# Minibinder replacements against a CheY-like chemotaxis protein

The target was a CheY-like chemotaxis protein from Gammaproteobacteria.

Target sequence: MQQTPFRIATIQDDSEDNRLLARIFARDEFDVSSFETPRELIQYMRIQPVPHCVITDLTIKKSSGVELIEKIRHNTRWKDVPILVLAKSVSKQELIELNRLKINSYIVKPYQPPRLFSDVLKLLGLEVVTEKKAVKRKVLKH

Starting binder: SRRRRLARALVQALRQVEFPVMKALLKAVRARFGDGPEGERRKERIRQLVHRLFFRLRRAIRRALA

Here is the predicted structure of the unmutated complex.
Amino acid sequence: MQQTPFRIATIQDDSEDNRLLARIFARDEFDVSSFETPRELIQYMRIQPVPHCVITDLTIKKSSGVELIEKIRHNTRWKDVPILVLAKSVSKQELIELNRLKINSYIVKPYQPPRLFSDVLKLLGLEVVTEKKAVKRKVLKH
Amino acid sequence: SRRRRLARALVQALRQVEFPVMKALLKAVRARFGDGPEGERRKERIRQLVHRLFFRLRRAIRRALA
Repeated sequence: MQQTPFRIATIQDDSEDNRLLARIFARDEFDVSSFETPRELIQYMRIQPVPHCVITDLTIKKSSGVELIEKIRHNTRWKDVPILVLAKSVSKQELIELNRLKINSYIVKPYQPPRLFSDVLKLLGLEVVTEKKAVKRKVLKH
Repeated sequence: SRRRRLARALVQALRQVEFPVMKALLKAVRARFGDGPEGERRKERIRQLVHRLFFRLRRAIRRALA
């Protein structure tokens, strides 16, 4: 059993949406930290270890998720963190911005929890073992 | 359930305690070792250690109240 969990930071302006994400990853292998504003995540980013994955909405209240992602990509510690984007829709312009910011995945809402779980595991370099729903770390060769 | 609500409340309280503890420790490291490469290495070690300890405590609480 893994001693140190995979850390996931989630940013959605609706607390119930964040709670759903936390429930999807409610296992000993994961530690979910949930934020409702970009300001909260930026404060977390200053003092906490880099998470293994960030899940963010493309729109966070009146703020732009693209602007938050830019701040993440310009932070010296967090610049390479895997990011999964959740959006109601994604325009061609938004796809261009997401590609420029090296976004690793996006999902159009509403999403299926098993699909989100699987996509996050792929970002972490993990594969789902179908038996017993176990999560195993796949060591990637450099 | 009431046990799950209690567990969530205790876990949330621990998350709130972790933030000022971490902030104080990182401030102390910066004051002693500066912002150069040595200071950054020591800060990162503190981040990892503190986070690991608080995670284990949160997990233990959830298991105890499950």

All structures and outcomes here were predicted by computation, and none was measured.

## Binder arginines on helices 1 and 2

Relative to the starting design, the first parent, R15A weakened the predicted association. On helix 1, R15 had formed a salt bridge with target D31 and hydrogen bonds to S33 and the V32 backbone. Alanine's methyl group can do none of that, which may explain why the candidate could not be placed reliably on the target.

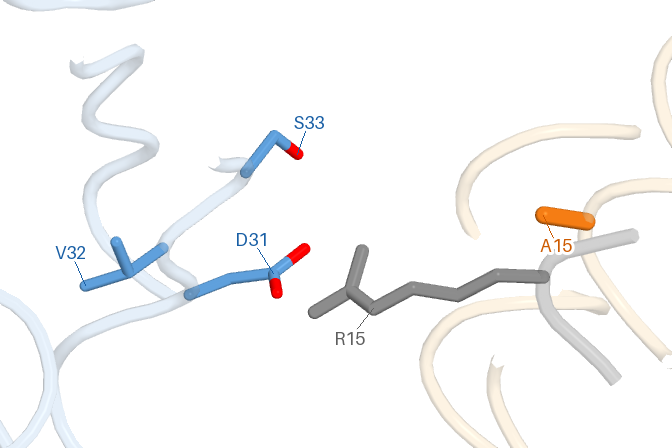
R15A near target D31, V32 and S33, with the old side chain gray, the new one orange and target residues blue. Here and below, any dashes link polar atoms that lie close in one sampled model; only those that persist from model to model count as bonds in the text.

With R47K in place on helix 2, the binder was predicted to bind worse. R47 had hydrogen-bonded to the backbone of target I47 and lain against I47, Q48, P49 and R77, despite sharing R77's charge. Lysine kept the charge but gave no dependable pose, suggesting that arginine's flat, hydrogen-bonding guanidinium group mattered.

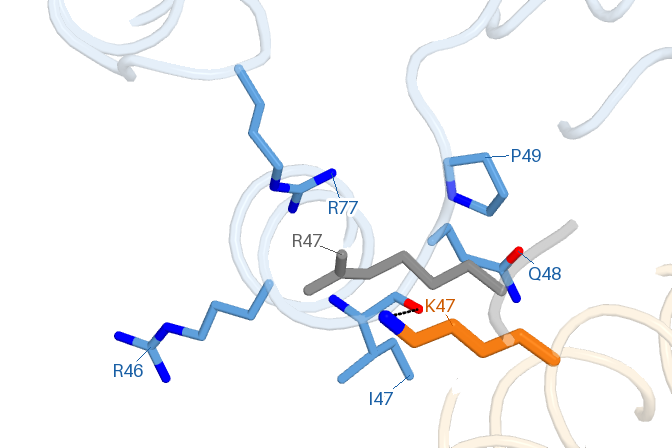
R47K beside target I47, Q48, P49 and R77.

R59Q came out likely on par with the parent in predicted affinity. On helix 2, R59 had rested against target D28, and glutamine hydrogen-bonded to it instead. Positive charge seemed dispensable here, but the parent was kept.

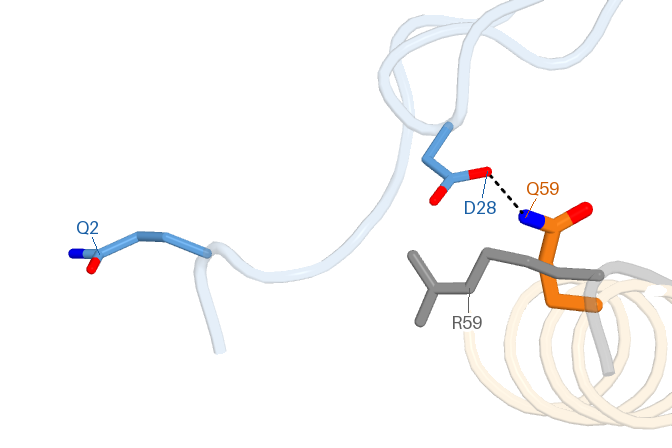
R59Q near target Q2 and D28.

## The target's P5 and P49 surfaces

The F55M+R59Y candidate, modelled with the target, seemed a much weaker binder. On helix 2, F55 had covered target P5 and D31, while R59 touched D28. The candidate's placement was uncertain. Flexible methionine may cover a proline less well than an aromatic ring does, but the tyrosine could also have been responsible.

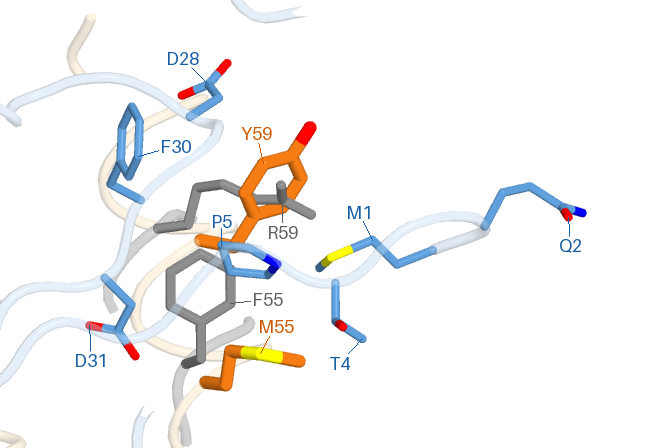
F55M+R59Y near target P5, D28 and D31.

E44Q+R47E was expected to lower affinity sharply. E44, on helix 2, had only grazed target P49 and R77, whereas R47 lay along that surface. An acid near target R77 might look attractive, but glutamate cannot donate arginine's backbone hydrogen bond. No trustworthy complex emerged, and the two effects could not be separated.

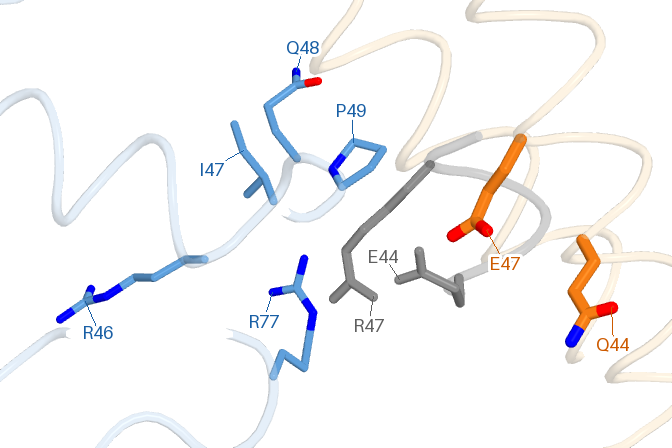
E44Q+R47E beside target I47, P49 and R77.

For E18M+F55H against the parent, predicted binding strongly favored the parent. E18, on helix 1, had just brushed target Q48. Histidine put a smaller, more polar ring where F55 had met target P5 and D31. That may have contributed to the unresolved pose, though neither replacement was tried alone.

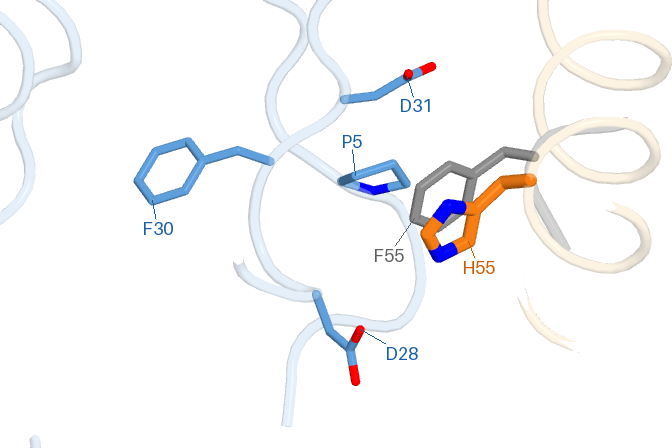
F55H near target P5, D28 and D31.

Relative to the parent, R47H+Q48F greatly weakened the modelled association. Binder R47 and Q48, neighbors on helix 2, had both touched target P49. Histidine lacks arginine's reach, and phenylalanine adds rigid bulk. Either could have disturbed the fit, and no convincing arrangement was found.

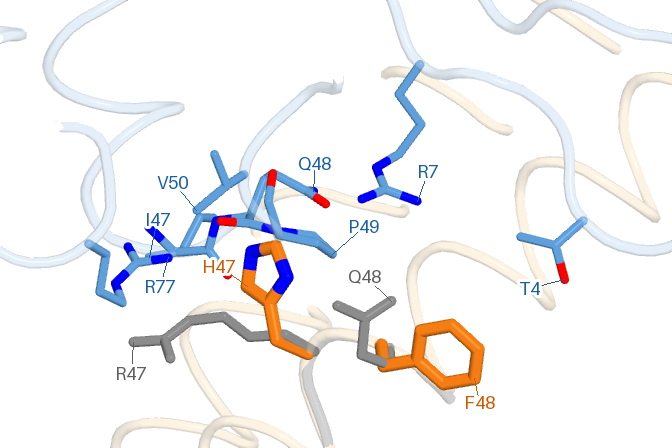
R47H+Q48F laid onto the parent's pose, near target I47, Q48, P49 and R77.

With R47Y+Q48N in place, the binder was predicted to bind far worse, again without a settled pose. Tyrosine offers a flat surface but different hydrogen-bonding geometry from arginine, while the shorter asparagine might fall short of target P49. The cause could not be assigned to one position.

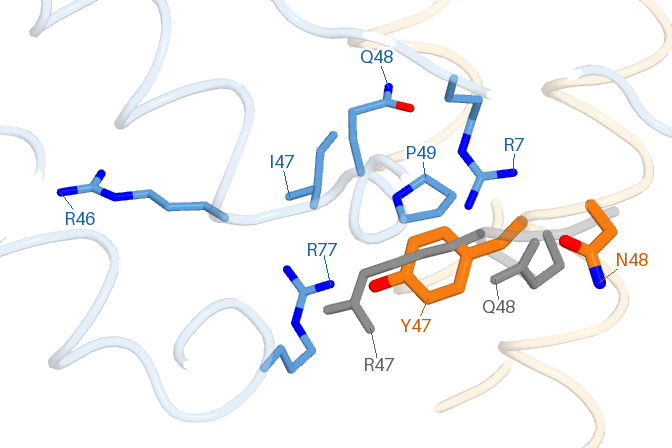
R47Y+Q48N near target R46, I47, P49 and R77.

H51W was likely much tighter than the parent, according to the prediction. On helix 2, H51 had touched target R7 and P49 and hydrogen-bonded to D31. Tryptophan lay against all of these and reached P5, so its broad ring plausibly filled the space between the prolines better.

Elsewhere, binder K23 met target I47, E44 formed a salt bridge with target R77, and R47 gained a hydrogen bond to the target's R46 backbone. This candidate became the parent.

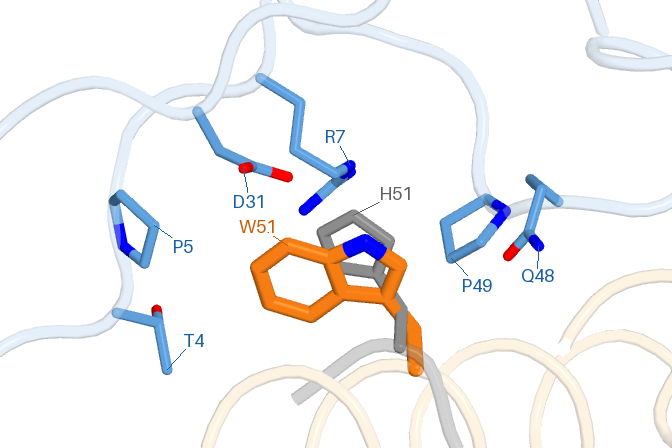
H51W among target P5, R7, D31 and P49.

## Around the target's Q43–I47 helix

The F19I candidate appeared to be a stronger binder in the model and was carried forward. On helix 1, F19 had leaned on target Q43 and I47, while isoleucine retained only I47. Binder K23 picked up Q43, and R47 lost its hydrogen bond to the target's I47 backbone. A smaller hydrophobic group may have let the helices settle together, although the contacts alone did not explain the gain.

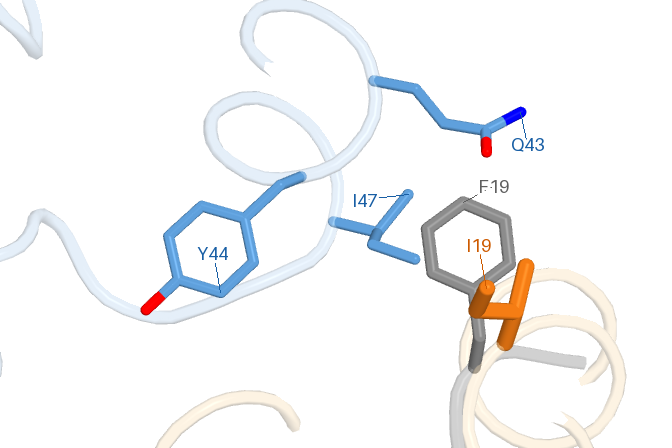
F19I beside target Q43, Y44 and I47.

R47W was expected to reduce affinity severely. The parent's arginine had hydrogen-bonded to the target's R46 backbone while stretching across I47, Q48, P49 and R77. With tryptophan, the complex became uncertain. The bulky ring that suited binder position 51 apparently could not replace this long, flexible donor.

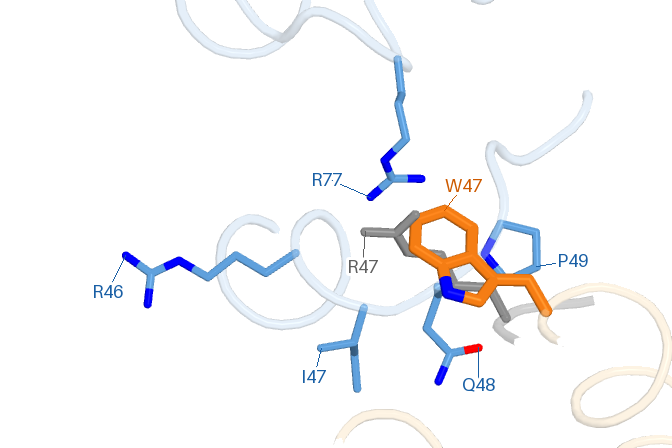
R47W near target R46, I47, P49 and R77.

Between M22A+L57V and the parent, the predicted advantage went to the candidate, which became the new parent. Position 22, on helix 1, touched target I47 as either methionine or alanine. Position 57, on helix 2, had no persistent target contact before or after.

Binder R8 now lay against target R19 despite their like charges. R15 gained a hydrogen bond to the target's S34 backbone and lost its D31 salt bridge, and W51 no longer rested on D31. The smaller side chains may have let the binder reseat, but neither could be credited alone.

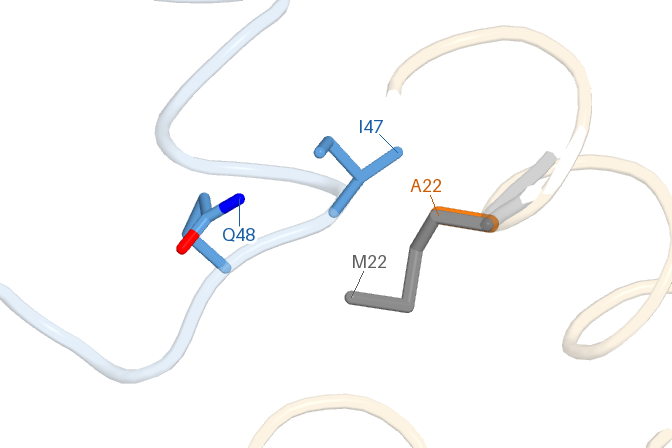
M22A beside target I47 and Q48.

## Polar contacts along both binder helices

Relative to the parent, E18A+R63Y substantially weakened the predicted association. In this parent, E18 hydrogen-bonded to target Q48, and R63 on helix 2 formed a salt bridge with target D28. Neither new residue held a lasting contact.

Binder R59 took over the bridge to D28, but the binder also lost E44's bridge to target R77 and R8's contact with target R19. These polar links probably mattered collectively, though their individual worth remained unknown.

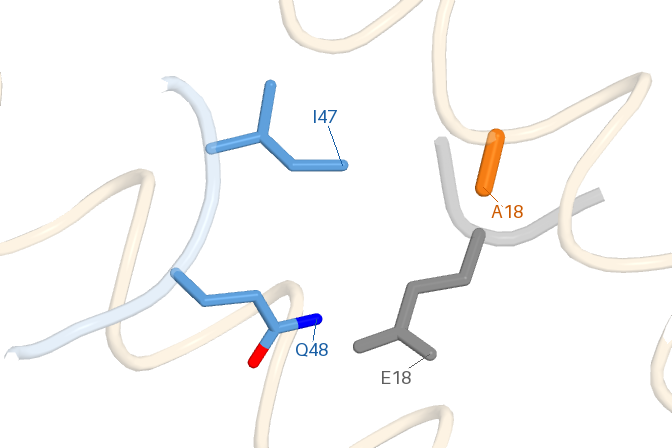
E18A near target I47 and Q48.

With R47D in place, the binder was predicted to bind much worse, and its position on the target was unclear. Aspartate is too short to span target I47 through P49 as arginine had, and cannot donate to the R46 backbone. Removing the like-charge pairing with target R77 evidently did not compensate.

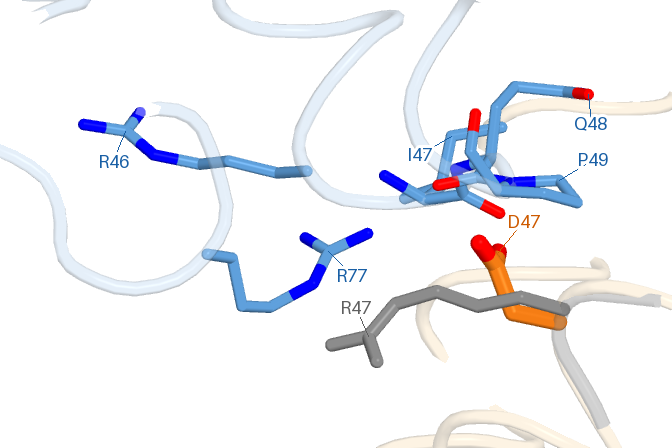
R47D laid onto the parent's pose, near target R46, I47, P49 and R77.

I19Q+R58K was likely looser than the parent in the model. I19 by now sat against target Q43, whereas glutamine touched I47. On helix 2, lysine preserved R58's salt bridge with target D31. Lost hydrophobic character at position 19 or altered bridge geometry could each have accounted for the decline.

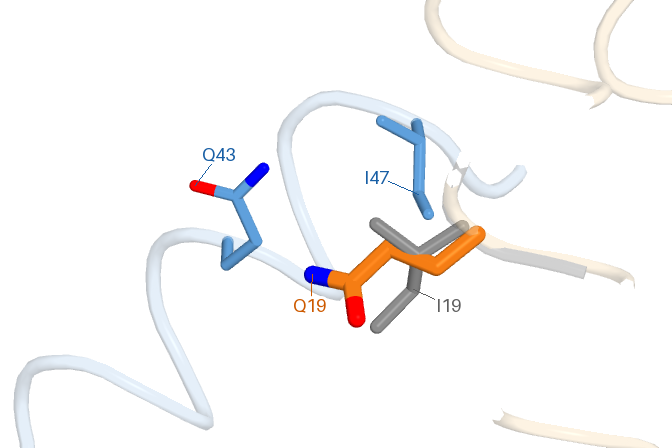
I19Q beside target Q43 and I47.

## Positions away from the central contacts

The modelled L53V candidate seemed no different as a binder and was not retained. Neither side chain at this helix 2 position engaged the target consistently, so trimming it apparently left the interface undisturbed.

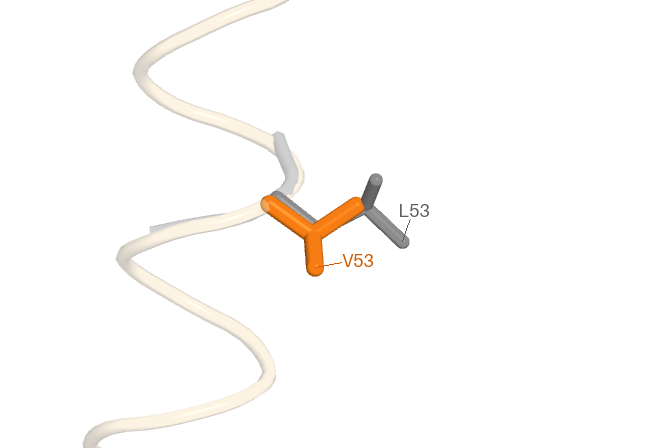
L53V, with no target residue close enough to draw.

V21I was expected to leave affinity intact, and the parent stayed. Both valine and isoleucine at this helix 1 position lacked a sustained target contact, so the extra carbon presumably had nothing on the target to grip.

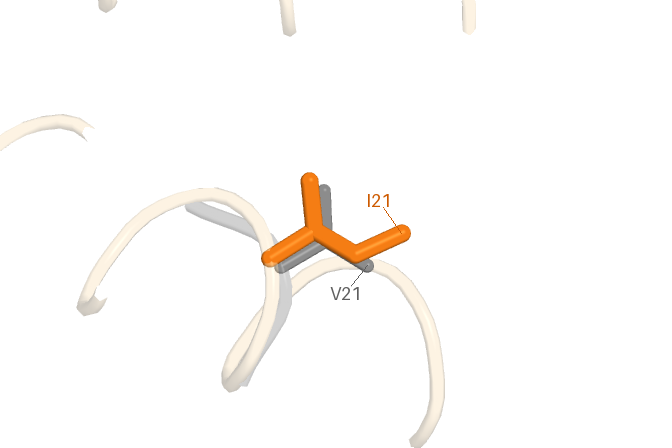
V21I, with no target residue within drawing range.

R4Q against the parent was a tie in predicted binding. R4, early in helix 1, had been near the similarly charged target R23. Glutamine removed that pairing without forming a stable contact, suggesting that any repulsion had cost little. The parent was kept.

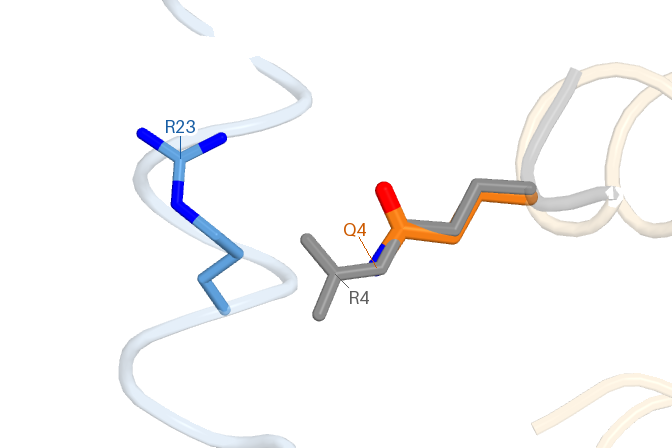
R4Q near target R23.

## The target's D31 strand

Relative to the parent, R58N greatly weakened the predicted association. R58 had formed a salt bridge with target D31, and the short, neutral asparagine kept no regular target contact. Since binder R15 no longer bridged to D31, this charge pairing may have been especially valuable. The replacement was dropped.

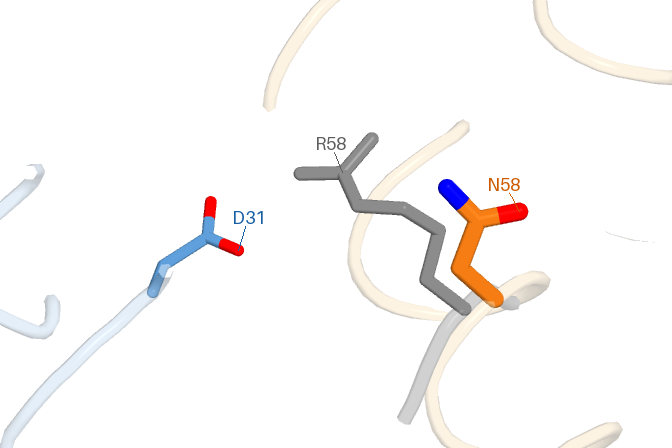
R58N near target D31.

## The interface as a whole

The best design carried F19I+M22A+H51W+L57V. Its complex was predicted confidently, and it was expected to bind far better than the start.

Final binder: SRRRRLARALVQALRQVEIPVAKALLKAVRARFGDGPEGERRKERIRQLVWRLFFRVRRAIRRALA

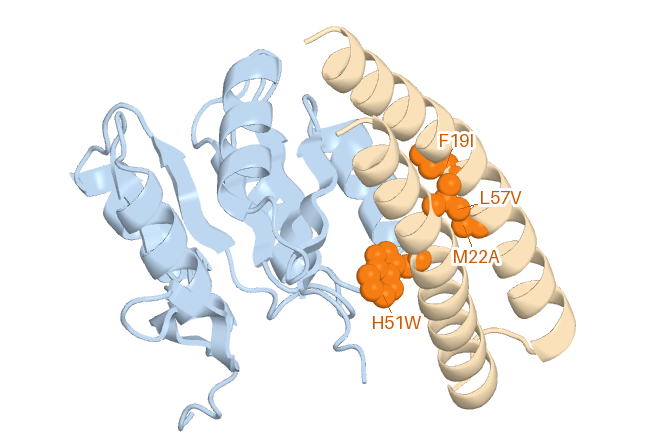
The final complex, with the target pale blue, the binder pale orange and side chains that differ from the start as orange spheres.

On binder helix 2, the predictions favored tryptophan at 51, spanning target P5, R7 and P49 and hydrogen-bonding to D31. They favored arginine at 47, running along the target's I47–P49 stretch and donating to the R46 backbone. Position 58 appeared to need a long, positive side chain for target D31, with arginine the best-supported choice. F55 against target P5 seemed worth keeping, although it was only replaced in pairs.

On helix 1, the predictions favored R15 for hydrogen bonding to the target's strand, and compact hydrophobic residues facing target Q43 and I47: isoleucine at 19 and, less certainly, alanine at 22. They also leaned toward preserving the polar links from binder E18, E44 and R63 to target Q48, R77 and D28, respectively. Binder positions 4, 21, 53 and 59 tolerated the single replacements tried.

The predictions argued against shortening R15 to alanine, putting asparagine at 58, or replacing binder R47, even with lysine. Like-charge proximity alone was a poor reason to remove an arginine that also supplied packing and a hydrogen bond.